# Shaping a minibinder against YukD

Our target is YukD from Streptococcus, possibly just one domain of it: MEEEYLNATIRYKDKEIDIRFSKLLSLQKVKMLICLNNLDKALSIIPSNWHLEIQGKLLRIEQHRALKEYPLGDGDVLEVIINE

Our starting design is a 93-residue minibinder: DNFKMKTMHFKTKKEAEKAAKEVVKELKKEYKALKSDQRSIFHVYKIENGLYVVIIILIVKDGKGWMVYVSQRIFTKKEFKEYKKLNPLKFIN

The two are predicted to dock like this:
């Protein structure tokens, strides 16, 4: 059985990467995998306390809920937001 | 040290992509890989003495230009097994 995947852009300031991941993951798990693989360094994210938010949609995604529960599509942008 | 990273900057995406392909070729030779496997941005080499190298190569849009991000991490067999458990295949495709 093939899992549903999302090709998303991760954006921080003027840096962007395109990554593909399973929609069974939550935003929090996507962050964990970004950090595990040092992709935060590729995006020059210095603070450790940050989260991902969907951009350009009237949609509030809960950080620990599976992404498949939301109407996300390929090309959607997840922006890095530094927590205060 | 077991971890290295570097960046290279280019004006166009095509230049960055070409450079990334050349880096893959250079690293495969440099490490004298006995076996190699690629999944998405991950290049995994099995090398001498039971060691593994995980290389990440990314094309990053960087303002008006493009960057190639390269990281390299050398793992023992035990560390590599643990890394695979923490890095589910669902993220790397």
């Amino acid at each position: 059985m093939e899992e549903e995947y999302l090709n998303a852009t991760i954006r921080y300031k003027d840096k962007e990467i395109d990554i593909r991941f399973s929609k069974l993951l939550s935003l929090q798990k996507v962050k964990m995998l970004i950090c595990l693989n040092n992709l935060d360094k590729a995006l020059s994210i210095i603070p450790s306390n940050w989260h991902l938010e969907i951009q350009g949609k009237l949609l509030r995604i809960e950080q620990h809920r599976a992404l498949k529960e939301y109407p996300l599509g390929d090309g959607d942008v997840l922006e890095v937001i530094i927590n205060e | 040290d077991n971890f290295k990273m570097k960046t290279m900057h280019f004006k166009t995406k095509k230049e960055a992509e070409k450079a990334a392909k050349e880096v893959v070729k250079e690293l495969k030779k440099e490490y004298k890989a006995l076996k190699s496997d690629q999944r998405s941005i991950f290049h995994v080499y099995k090398i001498e003495n039971g060691l593994y190298v995980v290389i990440i190569i990314l094309i990053v849009k960087d303002g008006k230009g493009w960057m190639v991000y390269v990281s390299q991490r050398i793992f023992t067999k035990k560390e590599f097994k643990e890394y695979k458990k923490l890095n589910p295949l669902k993220f790397i495709n």

The site has two parts. The target's D14 to S22 form a strand and its approach, with charged side chains around the greasy I17 and I19. Nearby, its M32 to L43 make a largely helical surface, where leucines surround the polar N37 and N38.

Every structure and every change in binding we discuss comes from a computer's assessment of predicted complexes, and nothing is measured. Each step makes swaps in the binder and is compared with the current lead, our best design up to that point.

## Step 1: I41L and N87S

This pair underperforms the starting design in silico. On strand 2, I41 rests against the target's L39, while N87, in a loop, touches the target's L36 and hydrogen-bonds to its N37. Neither replacement holds a steady contact. Serine may simply be too short, and new contacts from the binder's L86 and F91 apparently do not compensate.

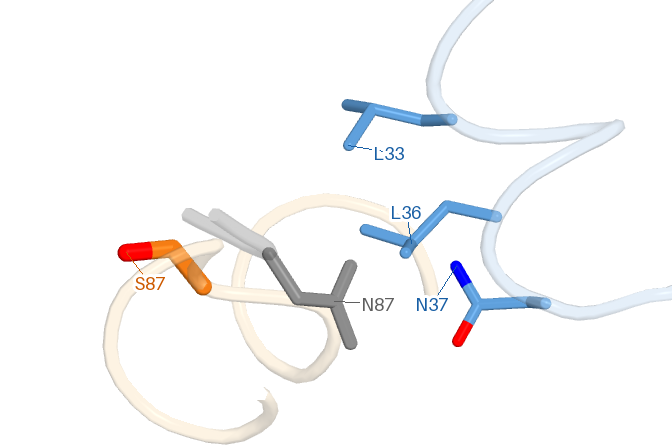
N87S near the target's L33, L36 and N37, with the old side chain gray, the new one orange and target residues blue. In every panel, a dashed line is a polar contact in that particular model; the discussion ignores those that don't recur across predictions.

## Step 2: F3M, D62K, L86I and K90R

These swaps are predicted to be damaging. D62, on strand 3, forms a salt bridge with the target's K15, so lysine puts like charges together. R90 also gives up K90's bridge to the target's E3. M3 keeps its contact and I86 settles against the target's L36, which makes the charge changes the likelier culprits.

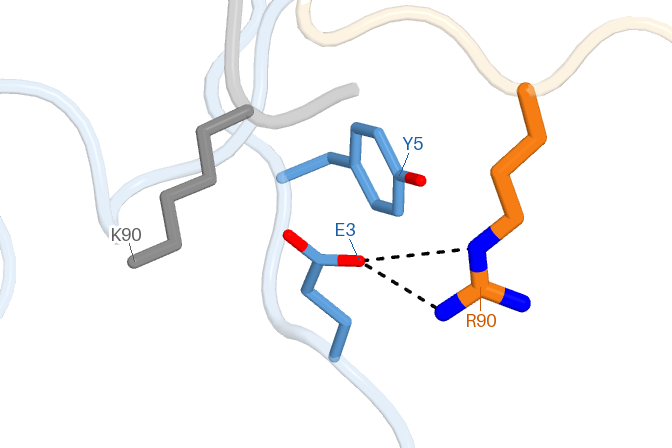
K90R by the target's E3 and Y5, with the old binder laid onto the new pose.

## Step 3: V60Y, Y83R, L86T and F91L

The model finds this combination severely damaging. Y60 gains contacts, but on helix 2, R83 loses the tyrosine's packing with the target's L36, and T86 makes no steady contact. In the tail, L91 no longer reaches the target's L39. Thinner hydrophobic cover over the target's helical surface is a plausible cost.

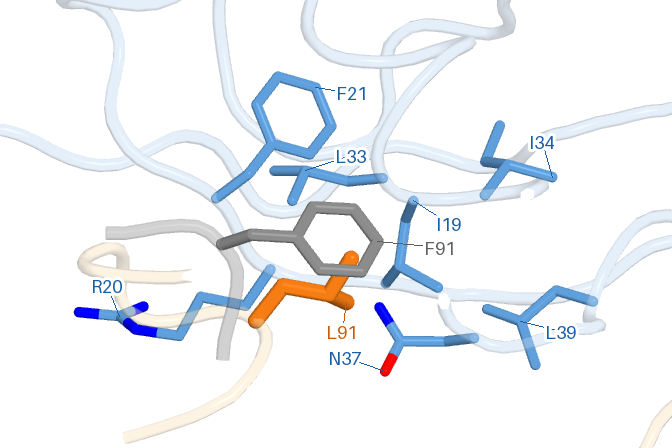
F91L among target residues including I19, L33 and L39.

## Step 4: I56L and N87P

Together these are predicted to be tolerated, with no clear gain, so we keep the starting design. L56, on strand 3, loosens against the target's N37. Proline cannot make N87's hydrogen bond, but it meets the target's L25 and L33, while the binder's K90 gains a backbone bond to the target's R20. The tail seems to trade one grip for another.

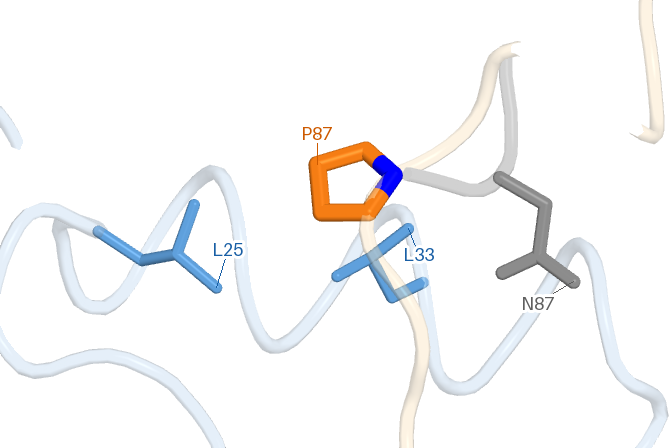
N87P beside the target's L25 and L33, with the old binder laid onto the new pose.

## Step 5: K90M and N93L

In silico, this pair comes out level with the current lead, which stays. M90 cannot form the salt bridge to the target's E3, and L93 only grazes the R20 that asparagine lay against. Those tail contacts look dispensable, suggesting that the lost E3 bridge is not the main problem in step 2.

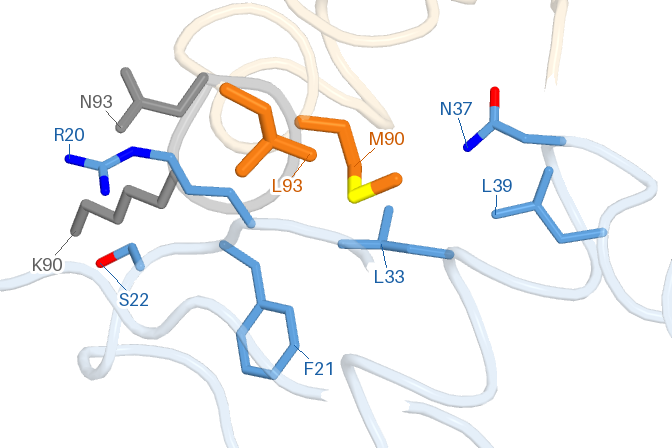
K90M and N93L near the target's R20, L33, N37 and L39, with the old binder laid onto the new pose.

## Step 6: F3Y, L58Q, V60T and M67S

This set underperforms badly in silico. On strand 3, L58 and V60 cover the target's I17, and L58 also meets its L39. Glutamine and threonine keep those contacts, but press polar groups against greasy ones, probably at a cost in shed water. Y3 adds a contact with the target's K41, and S67 loses a faint one.

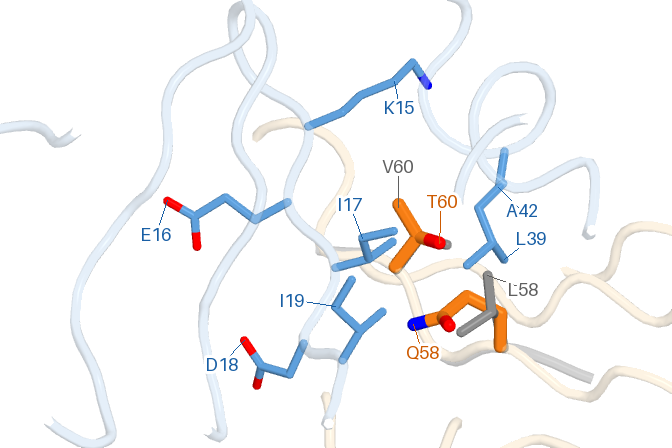
L58Q and V60T facing target residues including I17 and L39.

## Step 7: G63N and M67I

This pair is predicted to be advantageous and becomes the current lead. In the loop after strand 3, G63 makes a backbone hydrogen bond to the target's D14; asparagine both bonds to D14 and lies against it. I67, on strand 4, brushes the target's K15 instead of A42, and the binder's V60 and D62 gain contacts nearby. This end may fit more snugly, though we cannot credit either swap alone.

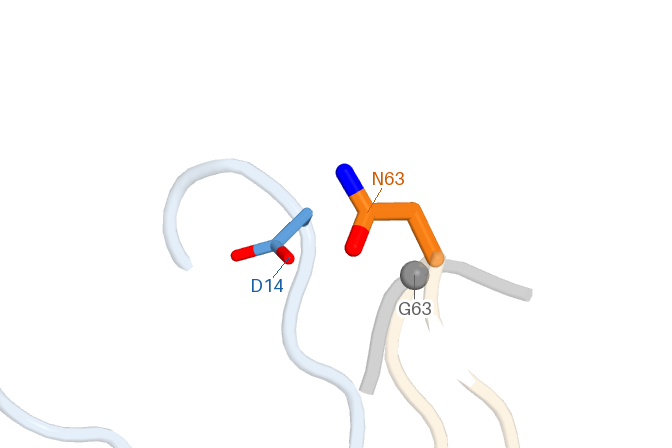
G63N next to the target's D14.

## Step 8: V60I and D62E

Each swap adds just one carbon, yet the predicted damage is large. I60 extends to the target's A42, but E62 loses the salt bridge to its K15 while staying near the negative D14. The pose shifts, and the binder's I56 leaves the target's L39. Strand 3 may have little room for longer side chains.

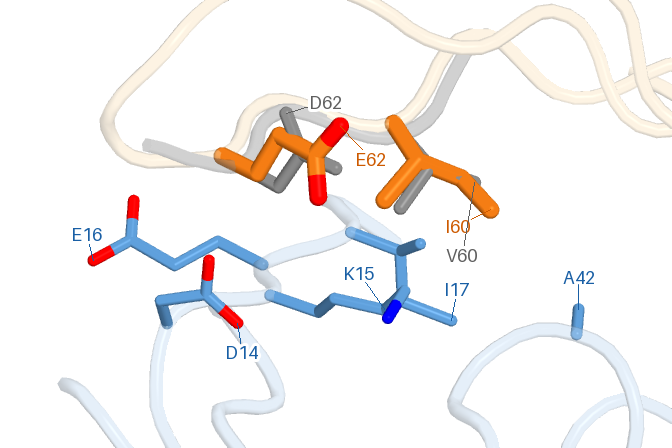
V60I and D62E near the target's D14, K15, I17 and A42.

## Step 9: M5W, K61R, Y83Q and I92D

Here the variant underperforms in silico. R61 gains salt bridges to the target's E16 and D18, D92 gains one to its R20, and W5 still meets its K41. But Q83 gives up the packing with the target's L36 and the bond to N37, and D92 abandons its L33. Exposed charge pairs may be poor payment for hydrophobic contact.

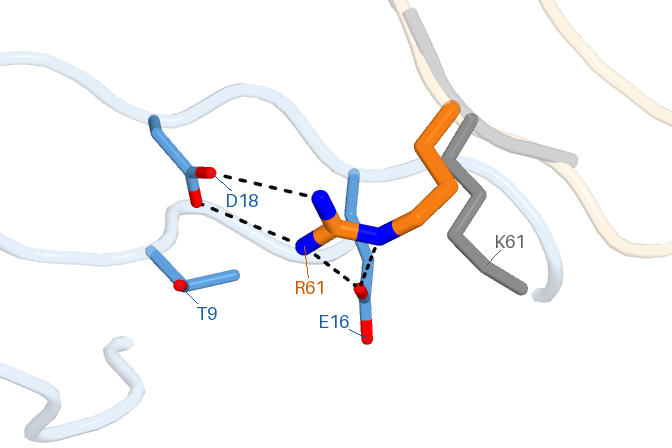
K61R near the target's T9, E16 and D18.

## Step 10: L58S, V60I, K84L and F91Y

We see a steep predicted decline. Little S58 hardly reaches the target's I17, which leucine covers. Y91 keeps a backbone bond to the target's S22 but loses its L33. I60 again adds the target's A42, and position 84 stays clear of the interface. Once more, weaker hydrophobic packing is a reasonable suspect.

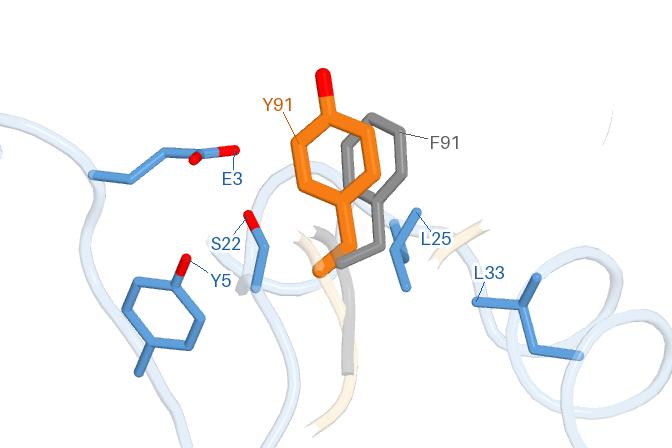
F91Y near target residues including S22, L25 and L33.

## Step 11: Y83L and I92A

These two are predicted to be highly damaging, and the model cannot place the binder reliably. In the current lead, Y83 engages the target's L36 and N37, and I92 its L33. Shrinking both may remove too much support, but we have no trustworthy new contacts to check.

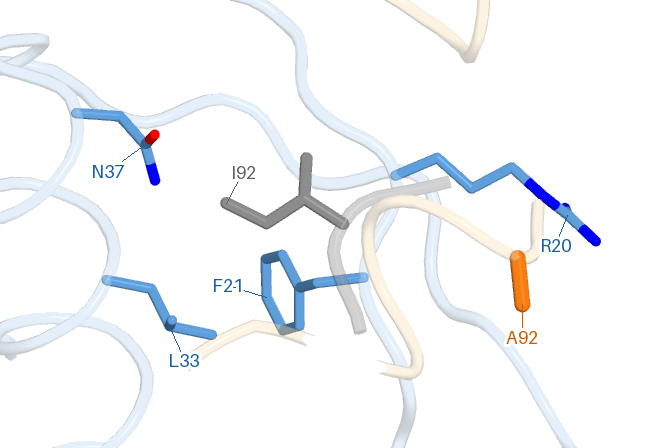
I92A near the target's R20, F21, L33 and N37, with the variant laid onto the earlier design's pose.

## Step 12: D62H and I67W

The pair falls far behind the current lead in silico. H62 hydrogen-bonds to the target's D14 but lacks aspartate's salt bridge to K15, and the binder's N63 stops nestling against D14. W67 finds no steady partner, so its bulk may disturb the binder while adding nothing to the interface.

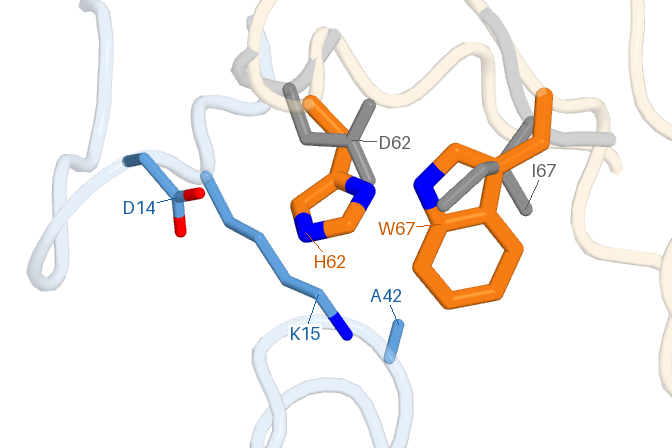
D62H and I67W near the target's D14, K15 and A42.

## Step 13: L86M and F91V

The prediction is that this pair is damaging. M86 meets the target's L36 just as leucine does. V91 keeps the target's L33 and picks up F21, but loses L25 and the backbone bond to S22. A short, branched side chain probably seats the tail less well than phenylalanine.

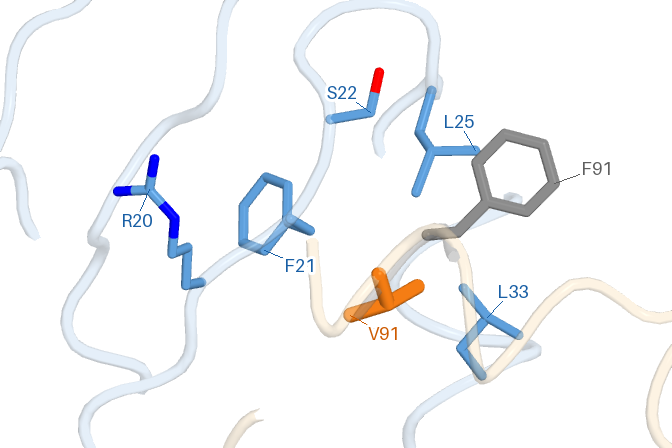
F91V among target residues including F21, S22, L25 and L33.

## Step 14: Q38N and Y83F

This variant outperforms the current lead in silico and replaces it. The binder's Q38 has no steady partner, whereas asparagine in that loop lies against the target's R20 and bonds to its backbone. F83 drops the hydroxyl's bond to the target's N37 but keeps a ring on L36.

The pose shifts. The binder's D37 now forms a salt bridge with the target's R20, and its S40 bonds to the backbone of the target's D18. This new foothold plausibly outweighs the losses, which include D62's salt bridge.

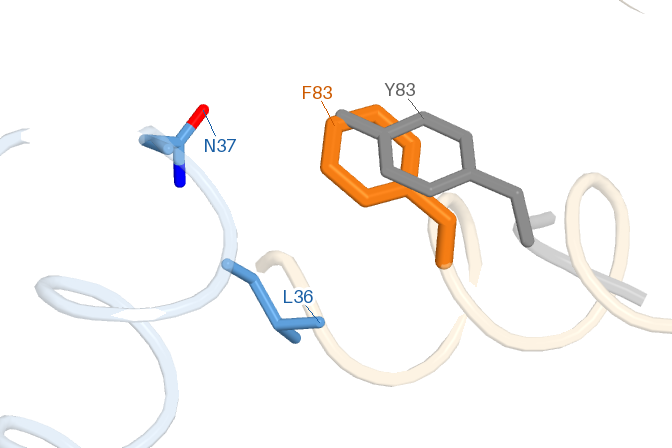
Y83F beside the target's L36 and N37.

## Step 15: N38Y, S40L, K61Y and K90F

These swaps are predicted to be very damaging, leaving no dependable model of the complex. In the current lead, the binder's N38, S40 and K61 all bond to the backbone of the target's strand, and K90 touches its Y5. Bulky replacements could crowd that close approach, though we cannot see which matters.

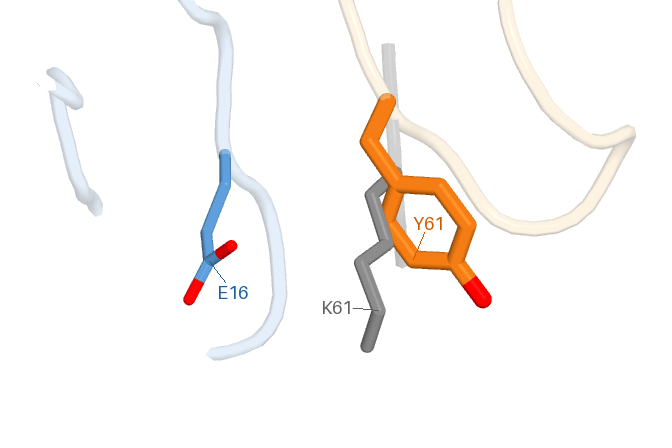
K61Y by the target's E16.

## Step 16: M5P, S40N, N63G and K78E

This set is predicted to be advantageous, and we carry it forward. N40 preserves serine's contact with the target's I17 and its bond to the D18 backbone. The restored G63 keeps the backbone bond to the target's D14, so asparagine is not essential there. P5 leaves the target's K41, and E78 makes no steady contact. The binder's D62 regains its salt bridge and Y69 meets K41, which may help, but other contacts vanish and the gain is only partly explained.

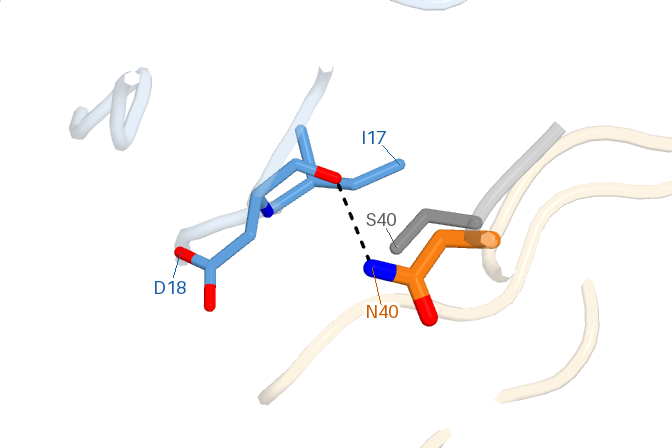
S40N beside the target's I17 and D18.

## Step 17: I56Q, Y69M, R73V and F83I

In silico, this variant underperforms by a wide margin. On strand 4, R73 hydrogen-bonds to the target's N38 and to the backbone of its C35 and L36, which valine cannot do. M69 loses the target's K41, and I83 only skims its L36. Q56 gains a bond to the target's N37 backbone, but the hold on this surface looks much weaker overall.

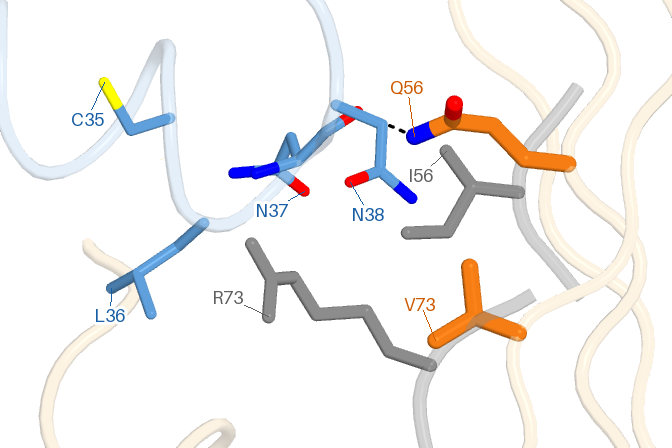
R73V and I56Q near the target's C35, L36, N37 and N38.

## Step 18: D62E, Y69A, R73Y and F83M

Heavy damage is predicted for this combination, and the pose moves. E62 keeps the salt bridge this time, and M83 still meets the target's L36. Y73 bonds to the target's N38 and K41 but loses arginine's backbone bonds, while A69 leaves K41 and scarcely reaches A42. As in the previous step, strand 4 is a likely source of trouble.

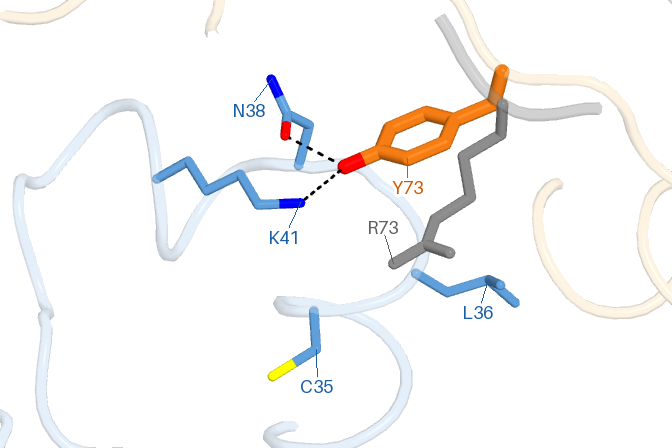
R73Y among the target's C35, L36, N38 and K41.

## Step 19: I41Y, G63A, S71D and K90M

These swaps underperform sharply in silico. Y41 loses isoleucine's close fit with the target's I19, and the binder's D37 and N38 both let go of the target's R20. A63 and D71 keep their hydrogen bonds, while M90 leaves the target's Y5. The larger ring at 41 may be prying the neighboring loop away, though no variant tests it alone.

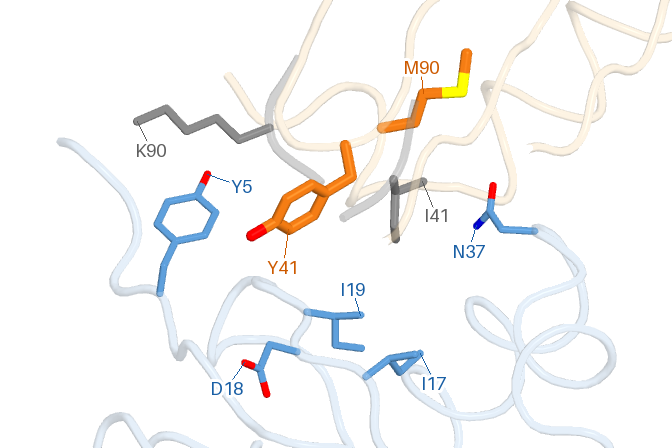
I41Y and K90M near target residues including Y5, D18 and I19.

## What this target wants

The best design overall comes from step 16 and far outperforms the start in silico, with a confidently predicted interface. It carries M5P, Q38N, S40N, M67I, K78E and Y83F: DNFKPKTMHFKTKKEAEKAAKEVVKELKKEYKALKSDNRNIFHVYKIENGLYVVIIILIVKDGKGWIVYVSQRIFTKEEFKEFKKLNPLKFIN

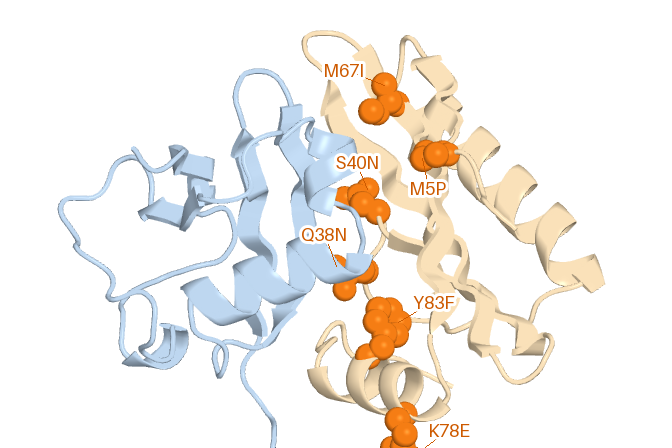
The final complex, with the target pale blue, the binder pale orange and side chains that differ from the start as orange spheres.

Because the swaps come in groups, our lessons are inferences. Along the target's strand, the predictions favor compact polar residues at binder positions 38 and 40, bonding to the backbone of its R20 and D18, with the binder's D37 pairing with R20. At the other end, the binder's K61 and G63 make backbone bonds, and aspartate at 62 faces the target's K15. Between them, the model prefers modest hydrophobic side chains: the binder's I41, L58 and V60 against the target's I19, L39 and I17.

On the helical surface, the predictions favor an aromatic ring at binder position 83 over the target's L36, tyrosine at 69 across its K41 and A42, and arginine at 73 reaching its backbone. The binder's H43, S71 and N87 add hydrogen bonds to the target's two asparagines there.

What the predictions disfavor is polar side chains at 58 and 60, extra bulk at 60 or around 38 to 41, replacing the aspartate at 62 or the phenylalanine at 91, and giving up hydrophobic cover in return for exposed salt bridges.